# Designing a nanobody for a ParB/Sulfiredoxin domain-containing protein

The target is a ParB/Sulfiredoxin domain-containing protein from an Anaerolineales bacterium.

Target sequence: MRFASKIRPIGRIPPLWQHIRSILGSRTSHLPNLAEVTADCIILGHTYAGRQTISLNQIRGSTTQARSRDFDANFRPLTRHNIDRWQHIAAAYRRGKRLSPVTLIEVNGVYFVEDGHHRISVAKAENWSDIEAEVTVLQMTRALPWK

Starting nanobody, numbered sequentially rather than by an antibody scheme: EVQLVESGGGLVQAGDSLRLSCTASGRTGLVMSMAWFRQAPGKEREFVSVISKLGIRTDYADSVRGRFSISADSAKNTVYLQMNSLKPEDTAVYYCAVSNDLIPDGYGRPGSYQHWGQGTQVTVSS

A model of the two together, with the target as the first chain:
């Protein structure tokens, strides 16, 4: 599911996907963080959705603050330590090594990386279309302003 | 501006149980995980357990695994630590902490947490 492809409903309070898209569309030098994107949301529950093949262009942020600062918005590493780790992951992929699936948290068709930031970074740089992931889906809605 | 209020500490005998609670108030929308740490006299603060929002992820220090259980009541913004089969070495001040990360990198380190409670004393006599 592509976040941008949904028809925008008419209403006074924007739907959750539109809210998330607005936050992800702001200019930042780092990955968006899940807590910041969902700060005005009510989490209703969660479901383990299992192993899935996820389009890399739907993977837009991180579940942790430290990793959100370690990469730019396109998952390029920003520090020497992360560049070195990136190179090791890239070498493993080039040798044909199968690495474990990444782990992702999904909110309304947008994916936030829990584990596997460097694998995603390398996959994006190597022009993959998708990656194998273990996915947990968060069900949430926007909080009303008075709550 | 998150405030944490801990309760449930006390003096008990070895083998007894206690249940600690920690309630978060203020701007809790950024709280994505809550953890318990403890500090015995003369020792460093050590990790006990962590729970992410809605219990999506949990973990425990090896020293308490199987004896302690962490749970959450999201409607009350409260996290509980059920401590069973207490031993004298569990004697410590227990601290509640919160993070904006679902599970912070290095969740066993105190520096991964943004807000802390004042602590509650647990004393286990032999």

All structures and binding outcomes here are computed predictions, and none has been measured.

## Candidate 1

Q: With I56G/L102F, is predicted binding to the target tightened or loosened?

A: Loosened, by the look of it. The binder loses its Ile56 side chain in CDR2 and gains an aromatic ring in CDR3. Neither version docks convincingly, so contacts cannot explain the result. The starting nanobody remains the working design.

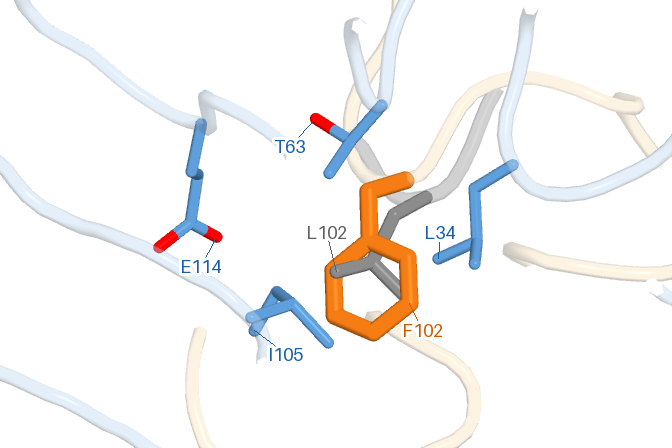
L102F near target Leu34, Thr63, Ile105 and Glu114, with the old side chain gray, the new one orange and target residues blue. Throughout, dashed lines are the polar contacts of just the one model drawn; only those that persist from model to model count as bonds in the text.

## Candidate 2

Q: Does L102S/D105N raise, lower or preserve predicted binding?

A: It lowers it. In CDR3, a hydrophobic leucine becomes a small polar serine and an aspartate loses its charge. With no reliable pose and two changes at once, the cause stays open.

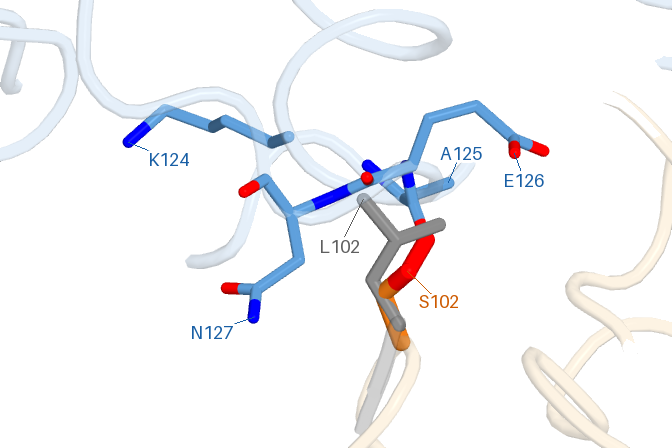
L102S near target Lys124, Ala125, Glu126 and Asn127, with the old binder laid onto the new pose.

## Candidate 3

Q: Does L54G weaken the interaction between binder and target?

A: No, the modelled interaction tightens. The nanobody now takes a definite pose, with the backbone of Gly54 in CDR2 hydrogen bonding to target His46. Removing the leucine may give the loop the room or flexibility to approach. L54G joins the working design.

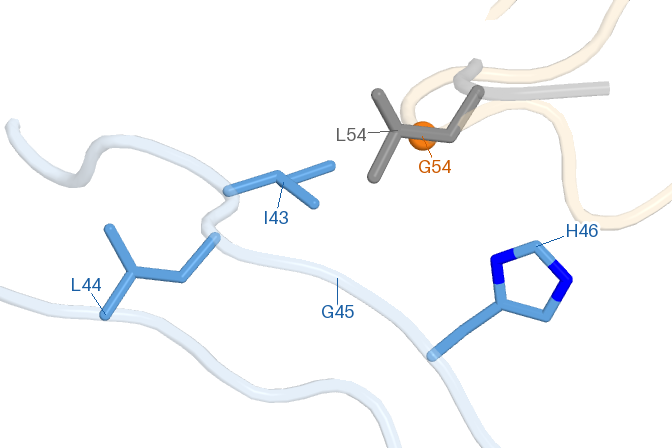
L54G beside target Ile43, Leu44, Gly45 and His46.

## Candidate 4

Q: Could G29D cost the binder some of its grip?

A: Yes, the predicted grip loosens sharply. Gly29 in CDR1 only grazes target Ala35 and Ala39, and with aspartate the pose becomes uncertain. A charged group probably fits poorly against these small nonpolar residues.

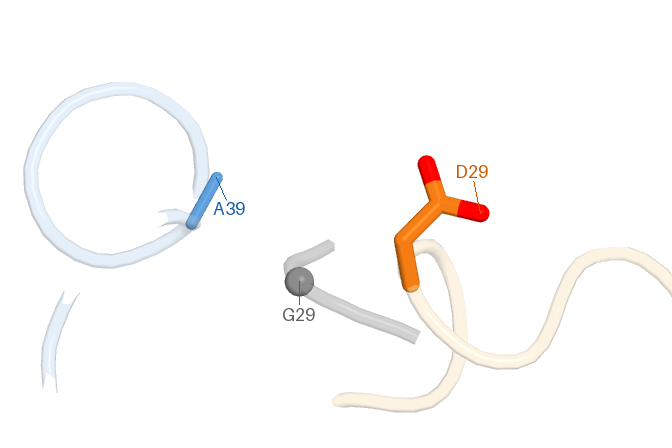
G29D beside target Ala39.

## Candidate 5

Q: What does D101N do to the strength of the complex?

A: It is predicted to weaken it greatly. Asp101 in CDR3 rests against target Thr64 and hydrogen bonds to the backbone of Gln65. Asparagine is nearly the same shape yet gives no dependable pose, suggesting that the charge or the second accepting oxygen matters.

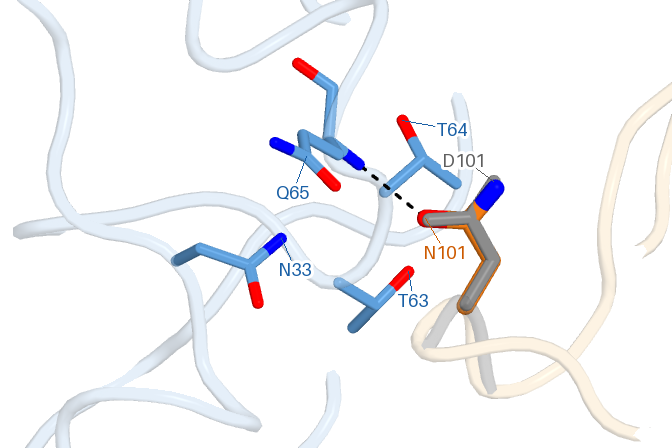
D101N with target Asn33, Thr63, Thr64 and Gln65.

## Candidate 6

Q: Does the L30P variant bind more tightly than the working design?

A: No, it is expected to bind less tightly. Leu30 in CDR1 lies against Ala35 and Glu36 on a target helix, while the proline version cannot be placed reliably. Proline may shrink that contact or bend the loop away.

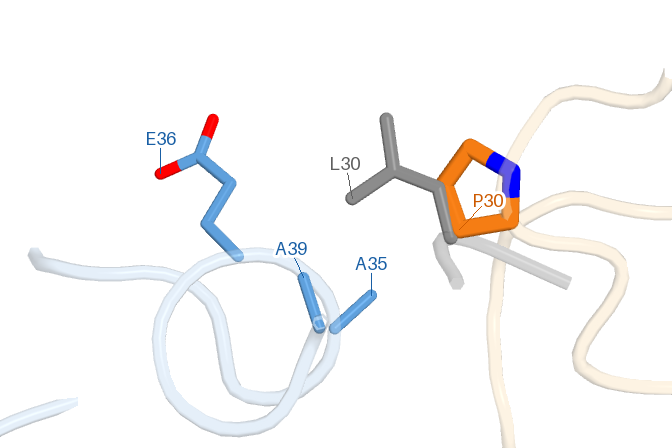
L30P near target Ala35, Glu36 and Ala39.

## Candidate 7

Q: With D101H, is binding tightened or loosened?

A: Loosened a great deal, the prediction says. With histidine in this CDR3 position, no clear docking emerges. Its bulkier, mostly neutral ring seems unable to reproduce the aspartate's hydrogen bond to the target backbone at Gln65.

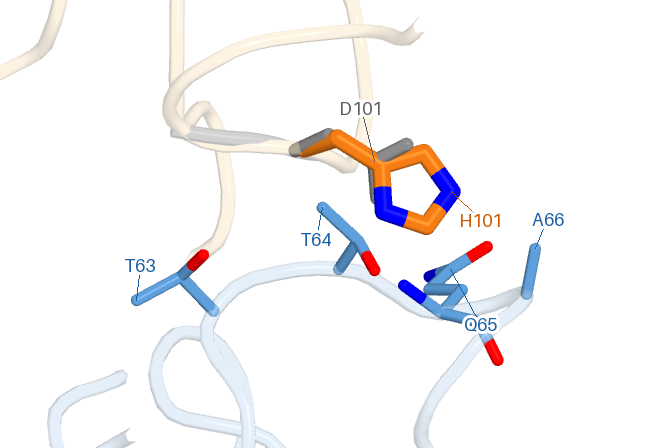
D101H laid onto the earlier pose, with target Thr63, Thr64, Gln65 and Ala66.

## Candidate 8

Q: Does D101E raise, lower or preserve binding?

A: It lowers computed binding steeply. Glutamate keeps the charge and adds one carbon, yet the pose is again unresolved. Charge alone therefore looks insufficient, and the fit against target Thr64 and Gln65 probably depends on aspartate's shorter reach.

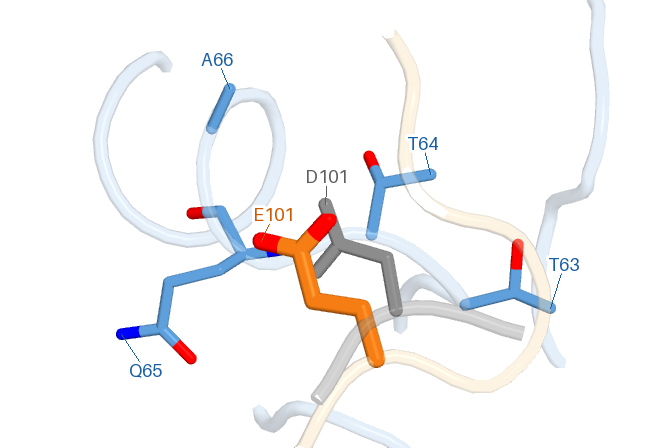
D101E with target Thr63, Thr64, Gln65 and Ala66.

## Candidate 9

Q: Does G29M/G54N weaken the interaction?

A: Yes, the predicted interaction is far weaker, with no trustworthy pose. Two binder glycines gain side chains: Gly29, by target Ala35 and Ala39, and Gly54, whose backbone bonds to target His46. Either spot could become crowded, and this candidate cannot tell them apart.

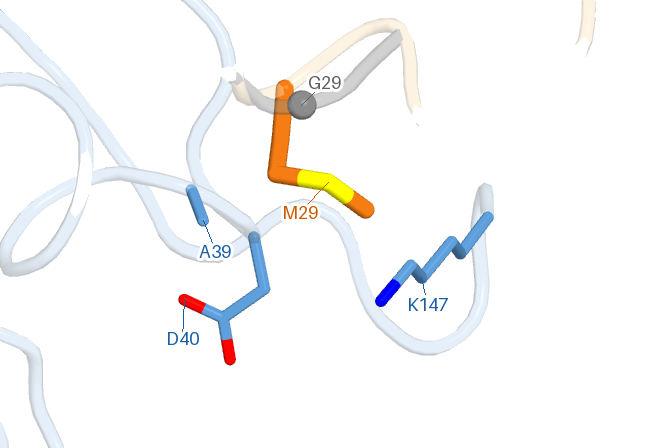
G29M laid onto the earlier pose, with target Ala39, Asp40 and Lys147.

## Candidate 10

Q: Could D105E/G106N cost the binder some of its grip?

A: No, the modelled grip tightens. Neither CDR3 residue has a consistent target contact beforehand. Now Glu105 forms a salt bridge with target Arg67, while Asn106 still has no steady partner and binder Ile103 loses its contact with target Glu114. Glutamate's longer reach is a plausible explanation, but the changes are not tested separately. Both enter the working design.

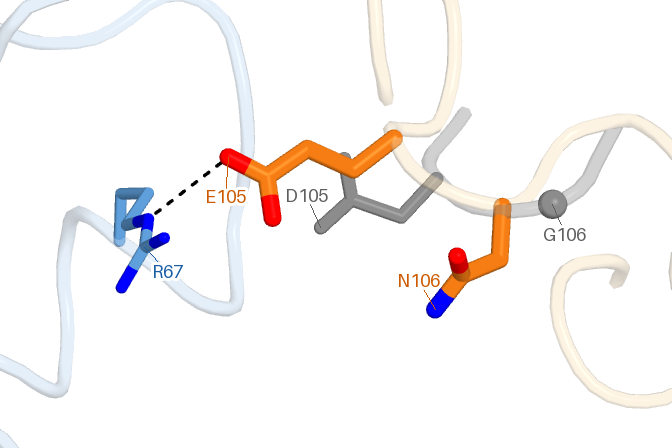
D105E/G106N with target Arg67.

## Candidate 11

Q: What does D101F do to the strength of the complex?

A: It weakens the computed complex severely and leaves the docking in doubt. A phenyl ring cannot accept the hydrogen bond from the target's Gln65 backbone, and it may also be too large to sit beside Thr64.

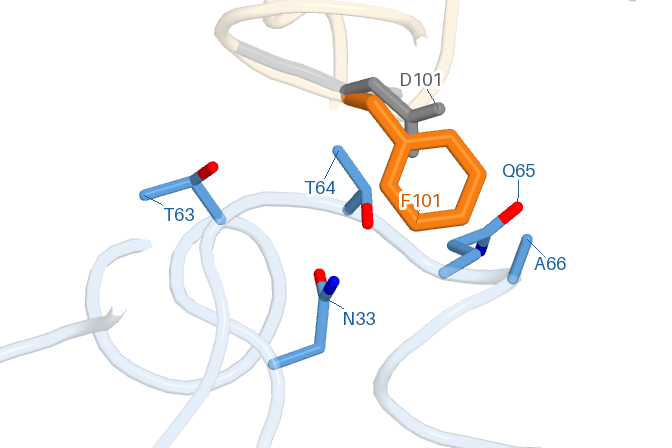
D101F laid onto the earlier pose, with target Asn33 and Thr63 through Ala66.

## Candidate 12

Q: Does the M32Q variant bind more tightly than the working design?

A: No, it is predicted to bind much less tightly. Met32 in CDR1 nestles against target Leu34 and Ala35, whereas glutamine keeps only Ala35. A polar amide likely suits this nonpolar patch poorly.

The effects spread. Binder Leu30 leaves target Ala35 and Glu36, and binder Leu102 loses its backbone hydrogen bond with target Thr63. New contacts, from Leu102 to target Leu34 and from Ile103 to target Glu114, apparently do not compensate.

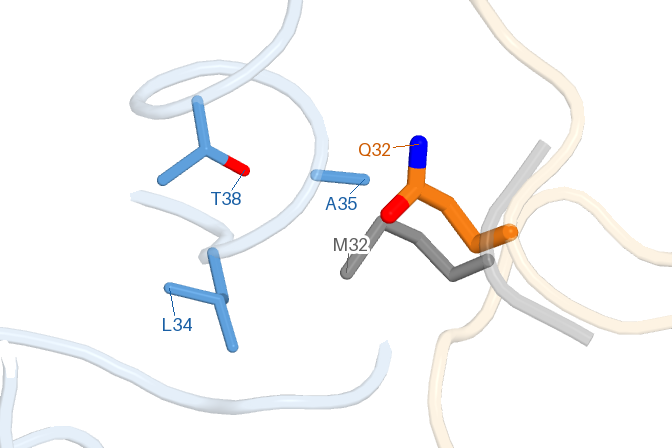
M32Q with target Leu34, Ala35 and Thr38.

## Candidate 13

Q: With K53F, is predicted binding tightened or loosened?

A: Tightened, it appears. Both lysine and phenylalanine at this CDR2 position lean on target Ile43, but an uncharged ring is probably the better partner for that hydrophobic strand residue.

Binder Met32 now also touches Ile43, framework Ser74 hydrogen bonds to the Ile43 backbone, and Ile103 regains target Glu114. In exchange, the binder gives up Ile56's contact with target Leu138, Arg57's salt bridge with target Glu114, and Leu102's backbone bond with target Thr63. K53F is carried forward.

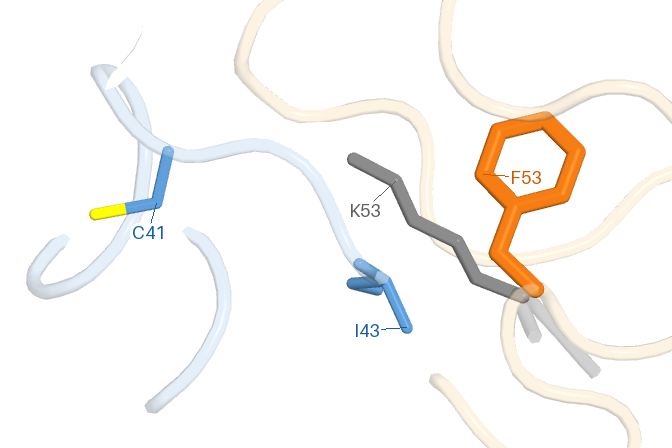
K53F with target Cys41 and Ile43.

## Candidate 14

Q: Does I56Y raise, lower or preserve binding?

A: It roughly preserves predicted binding. Ile56 in CDR2 sits against target His46 and Thr136. Tyrosine keeps Thr136 and trades His46 for target Ile105 and Glu114, while binder Ile103 lets go of Glu114. The gains and losses may cancel, and the working design keeps isoleucine.

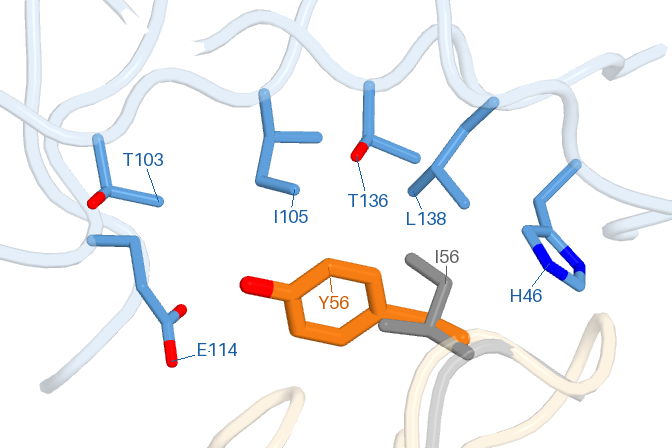
I56Y with target His46, Thr103, Ile105, Glu114, Thr136 and Leu138.

## Candidate 15

Q: Does G55R weaken the interaction?

A: Yes, the modelled interaction weakens dramatically. Gly55 in CDR2 just brushes target His46, and the arginine version finds no convincing pose. A long, charged side chain may lack room, or the loop may need glycine's flexibility.

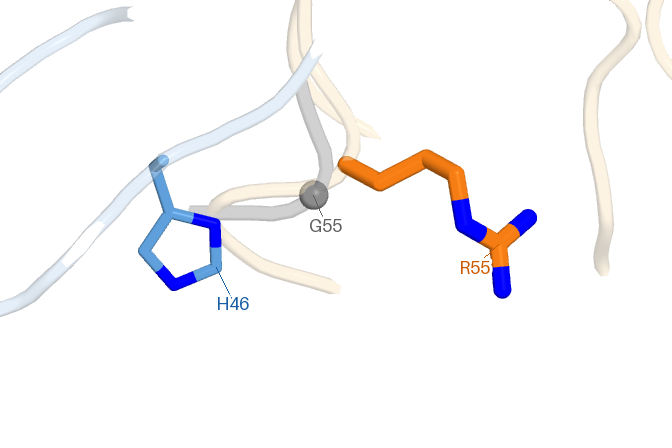
G55R laid onto the earlier pose, with target His46.

## Candidate 16

Q: Could I103D cost the binder some of its grip?

A: Yes, the expected grip is far looser. Ile103 in CDR3 rests against target Glu114, and with aspartate the binder's placement becomes unclear. Repulsion between two negative charges is a likely cause, along with the lost nonpolar surface.

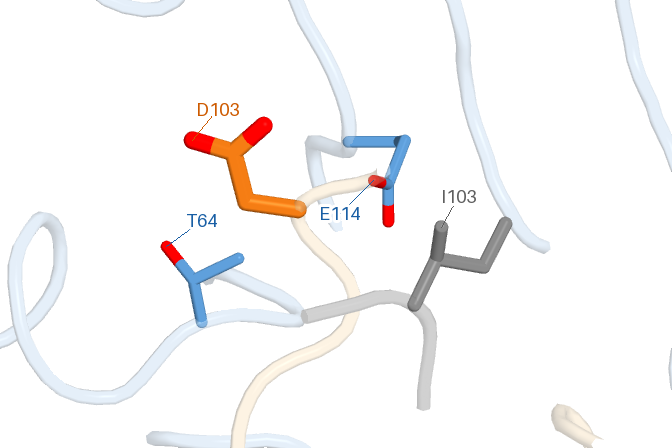
I103D laid onto the earlier pose, with target Thr64 and Glu114.

## What this target wants from a binder

The best design is candidate 13, which carries K53F/L54G/D105E/G106N. It is predicted to bind far better than the starting nanobody, although confidence in its interface is only moderate.

Final sequence: EVQLVESGGGLVQAGDSLRLSCTASGRTGLVMSMAWFRQAPGKEREFVSVISFGGIRTDYADSVRGRFSISADSAKNTVYLQMNSLKPEDTAVYYCAVSNDLIPENYGRPGSYQHWGQGTQVTVSS

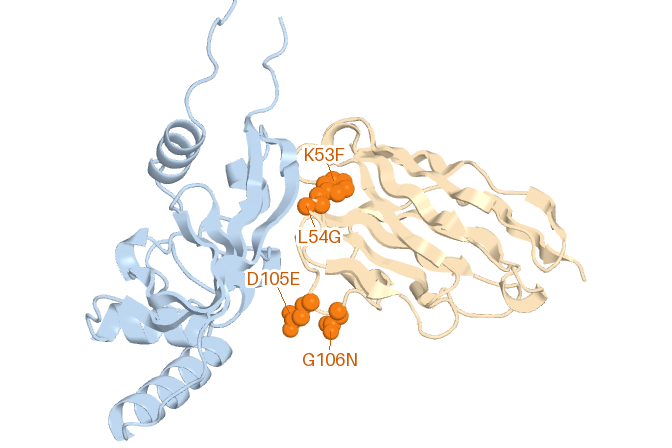
The final complex, with the target pale blue, the binder pale orange and side chains that differ from the start as orange spheres.

In CDR1, the predictions favor nonpolar Leu30 and Met32 against the target helix at Leu34 to Glu36. In CDR2, they favor Phe53 on target Ile43, supported by Met32 and framework Ser74, and compact Gly54 and Gly55 beside target His46. Position 56 accepts either isoleucine or tyrosine against target Thr136.

In CDR3, they strongly favor Asp101 at target Thr64 and Gln65, where asparagine, histidine, glutamate and phenylalanine all fare far worse. Around it, binder Asn100 meets target Gln65, while hydrophobic Leu102 and Ile103 meet target Ile105 and Glu114, respectively. The binder's Glu105 and Asn106 are favored as a pair, though the salt bridge to target Arg67 is not among the final design's contacts.

The predictions argue against aspartate at binder positions 29 or 103, proline at 30, glutamine at 32 and arginine at 55. Overall, they favor nonpolar side chains on the target's nonpolar patches, glycine where the loops pass close, and one precisely placed aspartate.